# Side-chain replacements in an antibody Fv against a MAT1 centre domain-containing protein

The target was the Cdk-activating kinase assembly factor MAT1 centre domain-containing protein from Eubacteriales.

Target sequence: MCLKQKGRETLQGNVIDSWEERLRLTLDHFRNENMADFRKNSEAYRRLVREEEEAYAKLDTLNLTEEQREIIEEAFEAQSAAEAEYATESYFCGIADCIRFLKYIEGPRGE

Starting Fv, numbered sequentially along each chain: VH: EVQLVESGGGLVQPGGSLRLSCAASGFTFEYRTMNWVRQAPGKGLEWVGQIKKKADSFTTHYAESVKGRFTISRDDSKNSLYLQMNSLKTEDTAVYYCARDGKMPTERLDYWGQGTTVTVSS VL: DIVMTQTPLSLSVTPGQPASISCKSSQSLVDDPEFNLLNWVLQKPGQSPQRLIYEASKRSSGVPDRFSGSGSGTDFTLKISRVEAEDVGVYYCMQVLDGGTFGQGTKLEIK

Here is the predicted structure of the unmutated complex.
Amino acid sequence: MCLKQKGRETLQGNVIDSWEERLRLTLDHFRNENMADFRKNSEAYRRLVREEEEAYAKLDTLNLTEEQREIIEEAFEAQSAAEAEYATESYFCGIADCIRFLKYIEGPRGE
Amino acid sequence: EVQLVESGGGLVQPGGSLRLSCAASGFTFEYRTMNWVRQAPGKGLEWVGQIKKKADSFTTHYAESVKGRFTISRDDSKNSLYLQMNSLKTEDTAVYYCARDGKMPTERLDYWGQGTTVTVSS
Amino acid sequence: DIVMTQTPLSLSVTPGQPASISCKSSQSLVDDPEFNLLNWVLQKPGQSPQRLIYEASKRSSGVPDRFSGSGSGTDFTLKISRVEAEDVGVYYCMQVLDGGTFGQGTKLEIK
């Protein structure tokens, strides 16, 4: 991971464990804003979302009990949570790499 | 078993403040968007607002009737949802319910608590 | 603001007979890819609300099959094929496309 965290603090009643978690929340907000046009305009993404939702809807054909459906939904949410963490870290690593690249091409010129 | 238990209701004067809590159990609270819904005496249901799950960056949305006066927050380490109500008015008198969203955007408000009563009067 | 309008506001039904409740929204509740973001909620006397129908037509777990939802876009209907004494209460439609908005409620009584 590009960043590490320590401690806890509260922001507007939400518990934020560290400045790193505050930064992660900020990056998530930026990523979501920047990706809004992508989500609306990417045919490949929209197809995959449709396919995911159609696959999920097939659960209705299984006559699942309330408890069984809850277990399955928790599993999907666990996967979504891991994907969200990966997306945040990937976005931050991209920013860090861009900064390293810019420093490389600027060199010691100071301009 | 999914359970949602509201608390913190009571009698308060106009202009006052009150903080409601909702304790959640039987599911992974961090994974779910949470909502507040209220019902004035003898009236219908009114959605108050929501706070998105951590994976959606805790984004909040509010009904126009409460914007600027109410703040929704959550503490995932305590499985708790909160409603801070400031500048209370008599029309805020209601039973307040917490309610959970399901996995898909189509599966909103799948479980409800029993409610806690807020009375705003002189 | 999305306005939700229910008709009728009160309904008195002989046990065993069908019931039908209409819900209209001021704007389309279809979200991408084609979900109708409309819930039906029941509040029985002295109880908390409970969700009956989501996505306009899908029954929540434990809801008897005598309840059915239909409609799309702006016009939605909840039907009860055979009303039972336990069905007494207030029925709300709710748009869930943008935040949330309830209809006025329809009180169902047994005559």

All structures and all gains or losses in binding were computed predictions, untested by experiment.

## Candidate 1

Heavy-chain M104V, in CDR-H3, sharply decreased predicted affinity. Methionine had rested against target E53 and Y56, and the short, branched valine probably could not reach as far. It could not be placed reliably in the model, however, so its contacts were unknown. The starting Fv remained the working design.

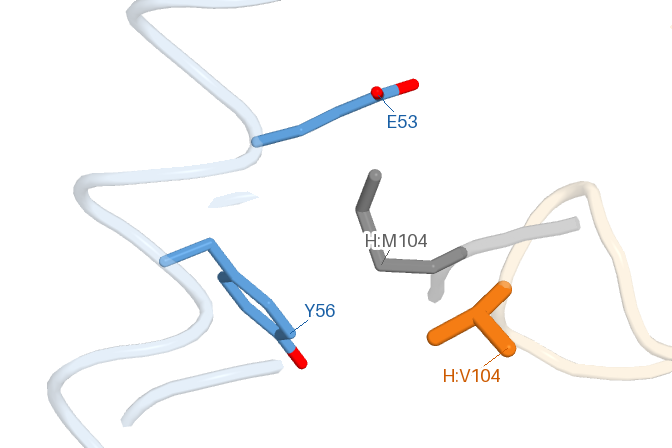
Heavy-chain M104V beside target E53 and Y56, with the old side chain gray, the new one orange and target residues blue. In every panel, a dashed line is a polar contact in that particular model; the discussion ignores those that don't recur across predictions.

## Candidate 2

With heavy-chain E107R in CDR-H3, predicted affinity increased. Glutamate had hydrogen-bonded to target Y56 and paired with R69, but lay near the negative E73. Arginine stayed against target Y56 and formed a salt bridge with D60, which also gained a hydrogen bond from light-chain Y54. Removing an acid from these acidic surroundings apparently outweighed placing a positive charge near target R69. This became the working design.

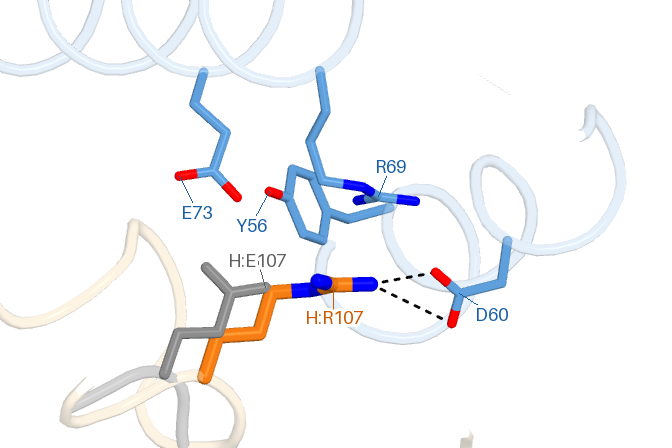
Heavy-chain E107R with target Y56, D60, R69 and E73.

## Candidate 3

Light-chain K58I, in CDR-L2, scored about level with the working design. Lysine had only grazed target A57 and D60 in that design, and isoleucine grazed D60, so there seemed little to lose or gain. Lysine was kept.

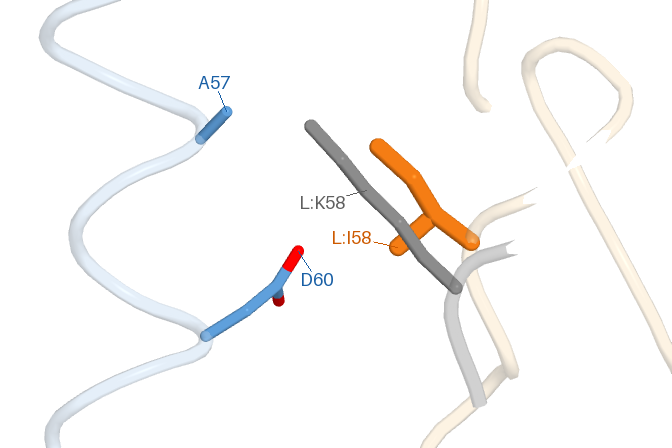
Light-chain K58I with target A57 and D60.

## Candidate 4

Heavy-chain R107T left predicted affinity essentially unchanged. Threonine gave up the salt bridge to target D60 and most of the contact with Y56, but also avoided the like charge of target R69. This suggested that the earlier gain owed more to removing glutamate than to adding arginine. The working design retained arginine.

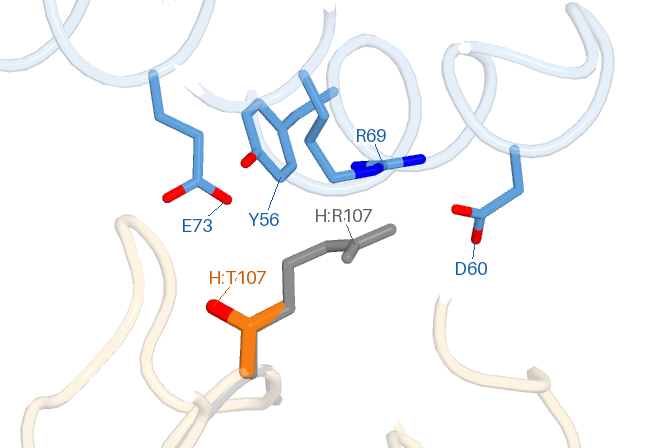
Heavy-chain R107T with target Y56, D60, R69 and E73.

## Candidate 5

Heavy-chain R107Q combined with light-chain P33L, in CDR-L1, scored below the working design. Glutamine still touched target Y56 but lacked the bridge to D60, while leucine met target R46 and V49 where proline had met R50. The Fv also shifted, and heavy-chain R32 lost its bridge to target E74. Neither replacement could be blamed alone, and neither was kept.

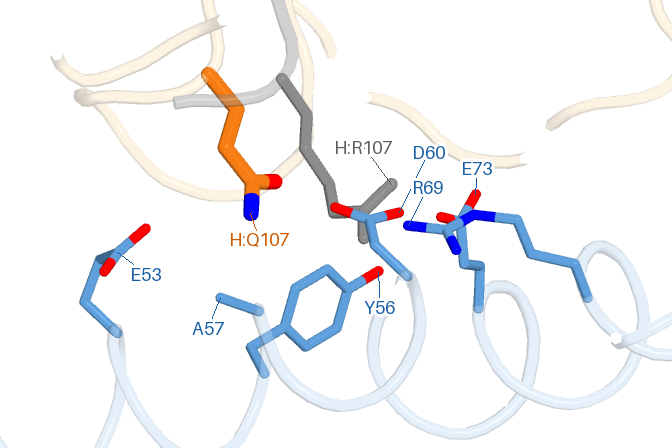
Heavy-chain R107Q with target E53, Y56, A57, D60, R69 and E73.

## Candidate 6

Light-chain S61G, in CDR-L2, made no clear difference to predicted affinity. Serine had hydrogen-bonded to target E66, whereas glycine made no lasting contact. That bond may have been worth little, as is common where water competes, or a new one between heavy-chain T106 and target E53 may have compensated. Serine stayed.

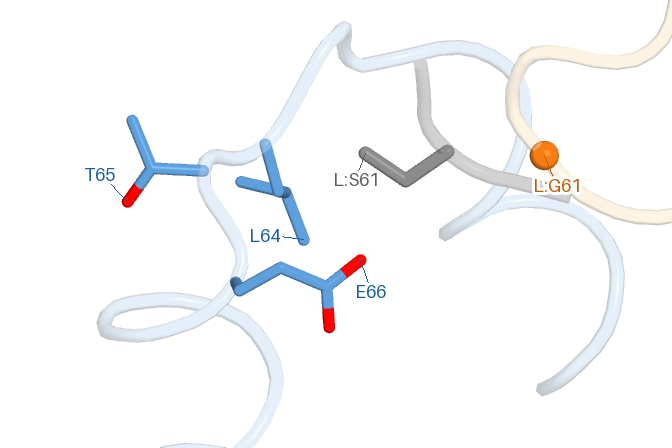
Light-chain S61G with target L64, T65 and E66.

## Candidate 7

Heavy-chain R100A, in CDR-H3, decreased predicted affinity. Arginine had formed a salt bridge with target E70, and alanine had neither the charge nor the reach to replace it. The Fv moved, and heavy-chain T28, Y31 and R32 lost contacts with target E74 or A81. The arginine, which was retained, probably helped to position the Fv on this acidic helix.

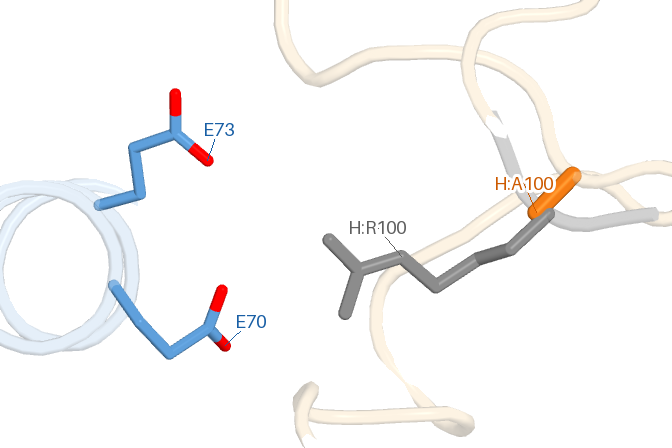
Heavy-chain R100A with target E70 and E73.

## Candidate 8

Heavy-chain K103P, in CDR-H3, scored above the working design and took its place. Proline kept lysine's contacts with target Y56, E73, F76 and E77, though not its hydrogen bond to S80. Nearby, heavy-chain M104 reached target F76 and heavy-chain T106 hydrogen-bonded to target E53. Because proline restricts the backbone, it may have held the loop in a shape suited to this surface.

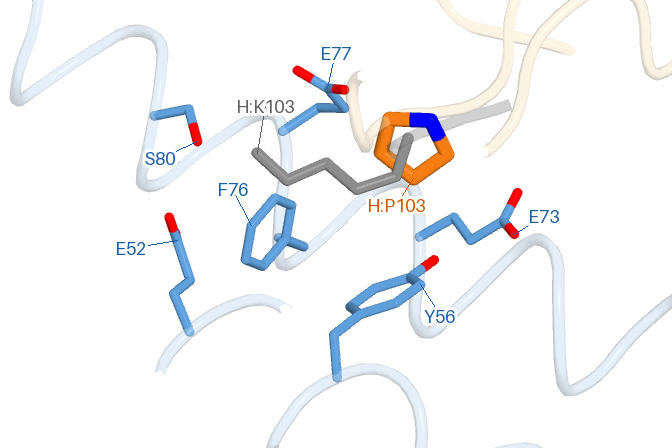
Heavy-chain K103P with target E52, Y56, E73, F76, E77 and S80.

## Candidate 9

Heavy-chain R100N brought a large decrease in predicted affinity and was dropped. The salt bridge to target E70 disappeared, and asparagine found no stable partner. Heavy-chain V2 also parted from target E70, and heavy-chain T28 lost its backbone hydrogen bond to target E74. Together with the alanine result, this implied that the site needed a long, positive side chain, and that polarity alone was insufficient.

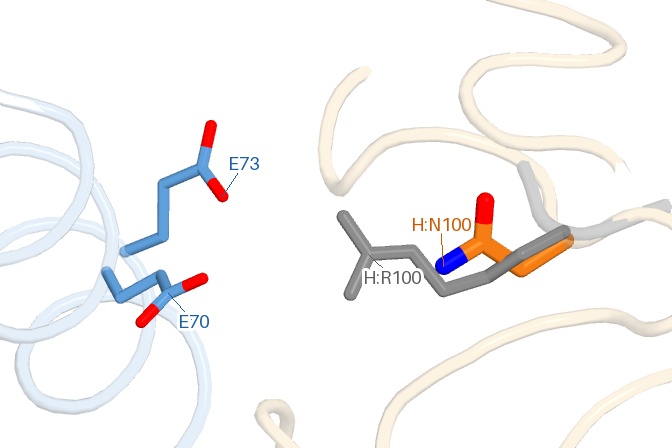
Heavy-chain R100N with target E70 and E73.

## Candidate 10

Pairing heavy-chain T106S in CDR-H3 with light-chain F35I in CDR-L1 left predicted affinity about the same. Serine only brushed target E53, to which threonine had hydrogen-bonded. Isoleucine kept phenylalanine's contact with target E53 but not with R50. The lost contacts appeared dispensable, at least in this combination, and neither replacement was carried forward.

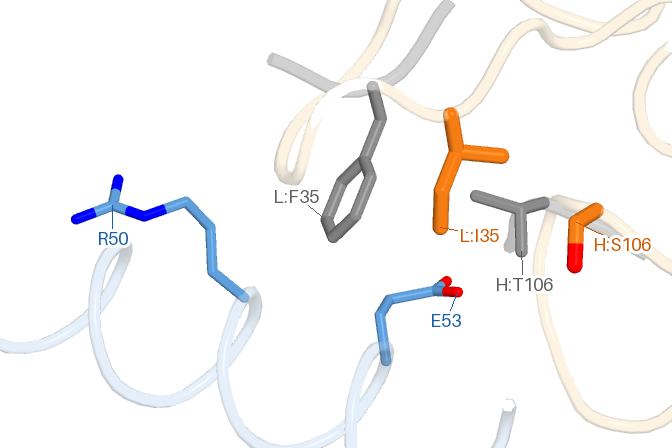
Light-chain F35I and heavy-chain T106S with target R50 and E53.

## Candidate 11

After heavy-chain R32N in CDR-H1, predicted affinity decreased. Arginine had bridged to target E70 and E73, while the shorter, neutral asparagine held no consistent contact. The acidic helix thus seemed to favor a second positive partner alongside heavy-chain R100, and arginine stayed.

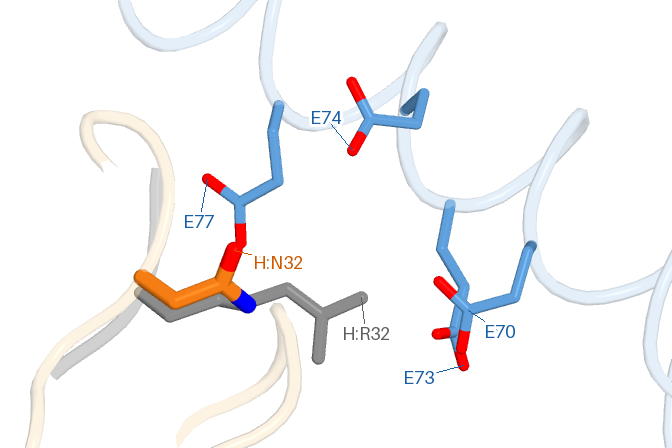
Heavy-chain R32N with target E70, E73, E74 and E77.

## Candidate 12

Heavy-chain Y31W, in CDR-H1, and light-chain P33N together increased predicted affinity. Tryptophan covered target E77, A78 and A81 as tyrosine had, and extended to E74. Small alanines plausibly left room for the broader ring to lie against the helix. Asparagine touched target V49 in place of R50.

Elsewhere, heavy-chain K54 gained a salt bridge to target E21 and heavy-chain S57 a hydrogen bond to target N32, while light-chain D32 lost its bridge to target R46. The gain could not be assigned to either replacement, and both entered the working design.

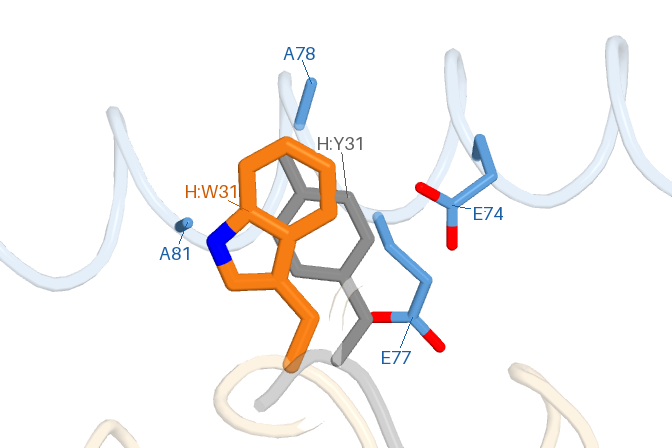
Heavy-chain Y31W with target E74, E77, A78 and A81.

## Candidate 13

The candidate carrying heavy-chain P103V and light-chain N33L scored below the working design. Valine kept proline's contacts and added target F76, and leucine added target R46 to V49. However, the recently gained interactions with target E21 and N32 were lost. A looser CDR-H3 or a poorly suited leucine could have been responsible, but the two were not separated. Both replacements were discarded.

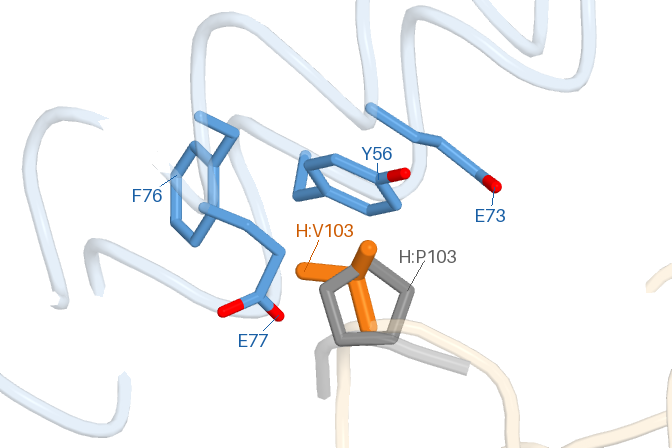
Heavy-chain P103V with target Y56, E73, F76 and E77.

## Candidate 14

With heavy-chain F58Y in CDR-H2 and heavy-chain R107L, predicted affinity held roughly steady. Tyrosine preserved the ring's contacts with target N14 and L25 and added a hydrogen bond to N14. Leucine stayed against target Y56 but lacked the bridges that arginine by then made to E53 and D60. The effects may have cancelled or both been small, and neither replacement was adopted.

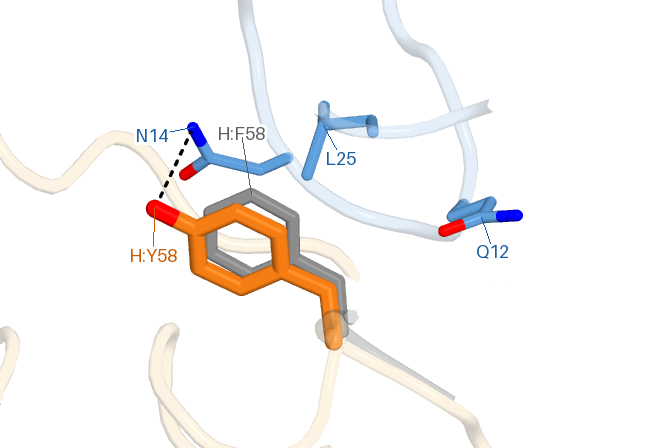
Heavy-chain F58Y with target Q12, N14 and L25.

## Candidate 15

Heavy-chain R107Y scored on a par with the working design. Tyrosine lay against target Y56 and hydrogen-bonded to D60, in place of arginine's salt bridges to E53 and D60. As with threonine, a neutral side chain appeared adequate here. Arginine was kept.

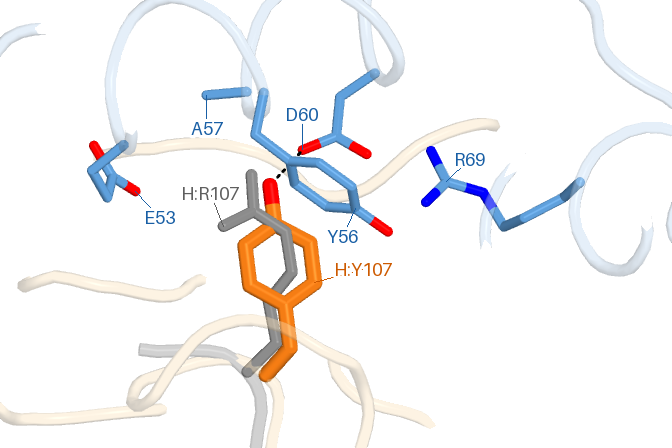
Heavy-chain R107Y with target E53, Y56, A57, D60 and R69.

## Candidate 16

Light-chain F35Y lowered predicted affinity. Tyrosine added a hydrogen bond to the backbone of target R50 and still touched R50 and E53, but no longer V49. Salt bridges from heavy-chain K54 to target E21 and from heavy-chain R100 to target E73 also disappeared. Accommodating the hydroxyl may have cost more than its bond returned, and phenylalanine remained.

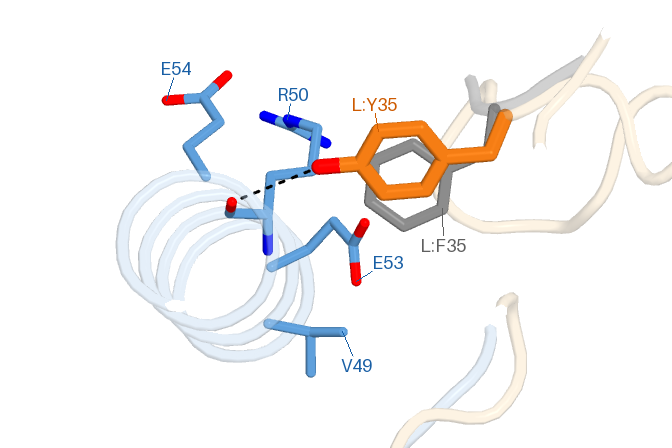
Light-chain F35Y with target V49, R50, E53 and E54.

## Candidate 17

Heavy-chain S57D, in CDR-H2, had no appreciable effect on predicted affinity. Aspartate preserved serine's hydrogen bond to target N32 but brought a negative charge near target D28, and neighboring heavy-chain contacts with target E21 and L25 were lost. The contacts did not explain why this went unpenalized. Serine was retained.

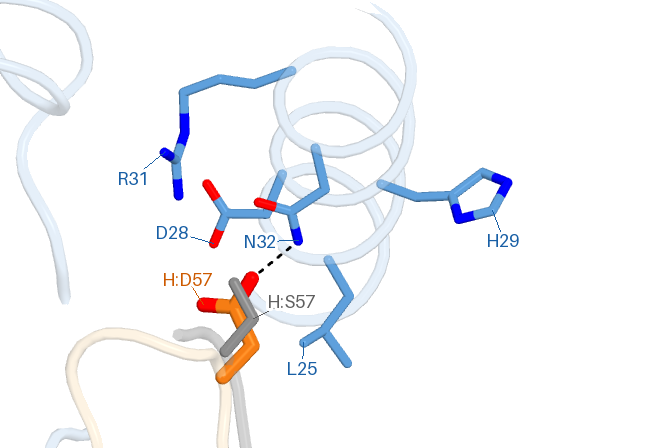
Heavy-chain S57D with target L25, D28, H29, R31 and N32.

## The final design and what the predictions favored

Candidate 12 was the best design overall, carrying heavy-chain Y31W, K103P and E107R and light-chain P33N. It scored far above the starting Fv, although its interface was modelled with only moderate confidence.

Final sequence: VH: EVQLVESGGGLVQPGGSLRLSCAASGFTFEWRTMNWVRQAPGKGLEWVGQIKKKADSFTTHYAESVKGRFTISRDDSKNSLYLQMNSLKTEDTAVYYCARDGPMPTRRLDYWGQGTTVTVSS VL: DIVMTQTPLSLSVTPGQPASISCKSSQSLVDDNEFNLLNWVLQKPGQSPQRLIYEASKRSSGVPDRFSGSGSGTDFTLKISRVEAEDVGVYYCMQVLDGGTFGQGTKLEIK

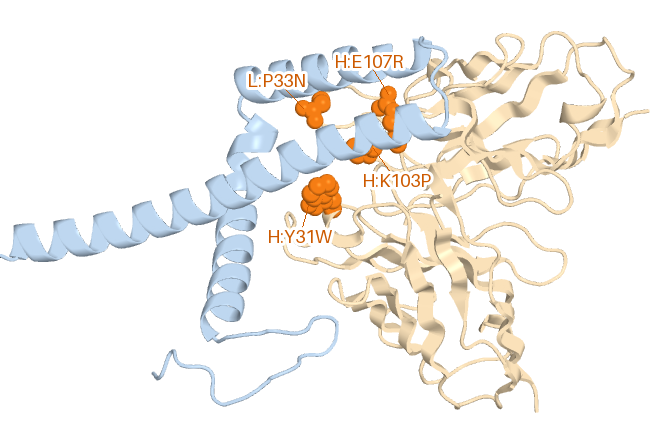
The whole final complex, with the target pale blue, the binder pale orange and side chains that differ from the start as orange spheres.

The predictions favored long, positive side chains facing the acidic target helix around E70, E73 and E74, supplied by heavy-chain R32 and R100. Against target Y56 and its neighbors, they favored methionine over valine at heavy-chain 104 and proline over lysine at heavy-chain 103. Heavy-chain 107 seemed mainly to need freedom from negative charge, since arginine, threonine and tyrosine fared alike. Tryptophan at heavy-chain 31 and asparagine at light-chain 33 were favored as a pair. Light-chain 58 and 61 and heavy-chain 57 tolerated the replacements tried without benefit.

The choices to avoid, on these predictions, were short neutral residues at heavy-chain 32 or 100, valine at heavy-chain 104, glutamate at heavy-chain 107 and tyrosine at light-chain 35. Leucine at light-chain 33 also warranted caution, because both candidates containing it scored below the working design, though it was never tested alone.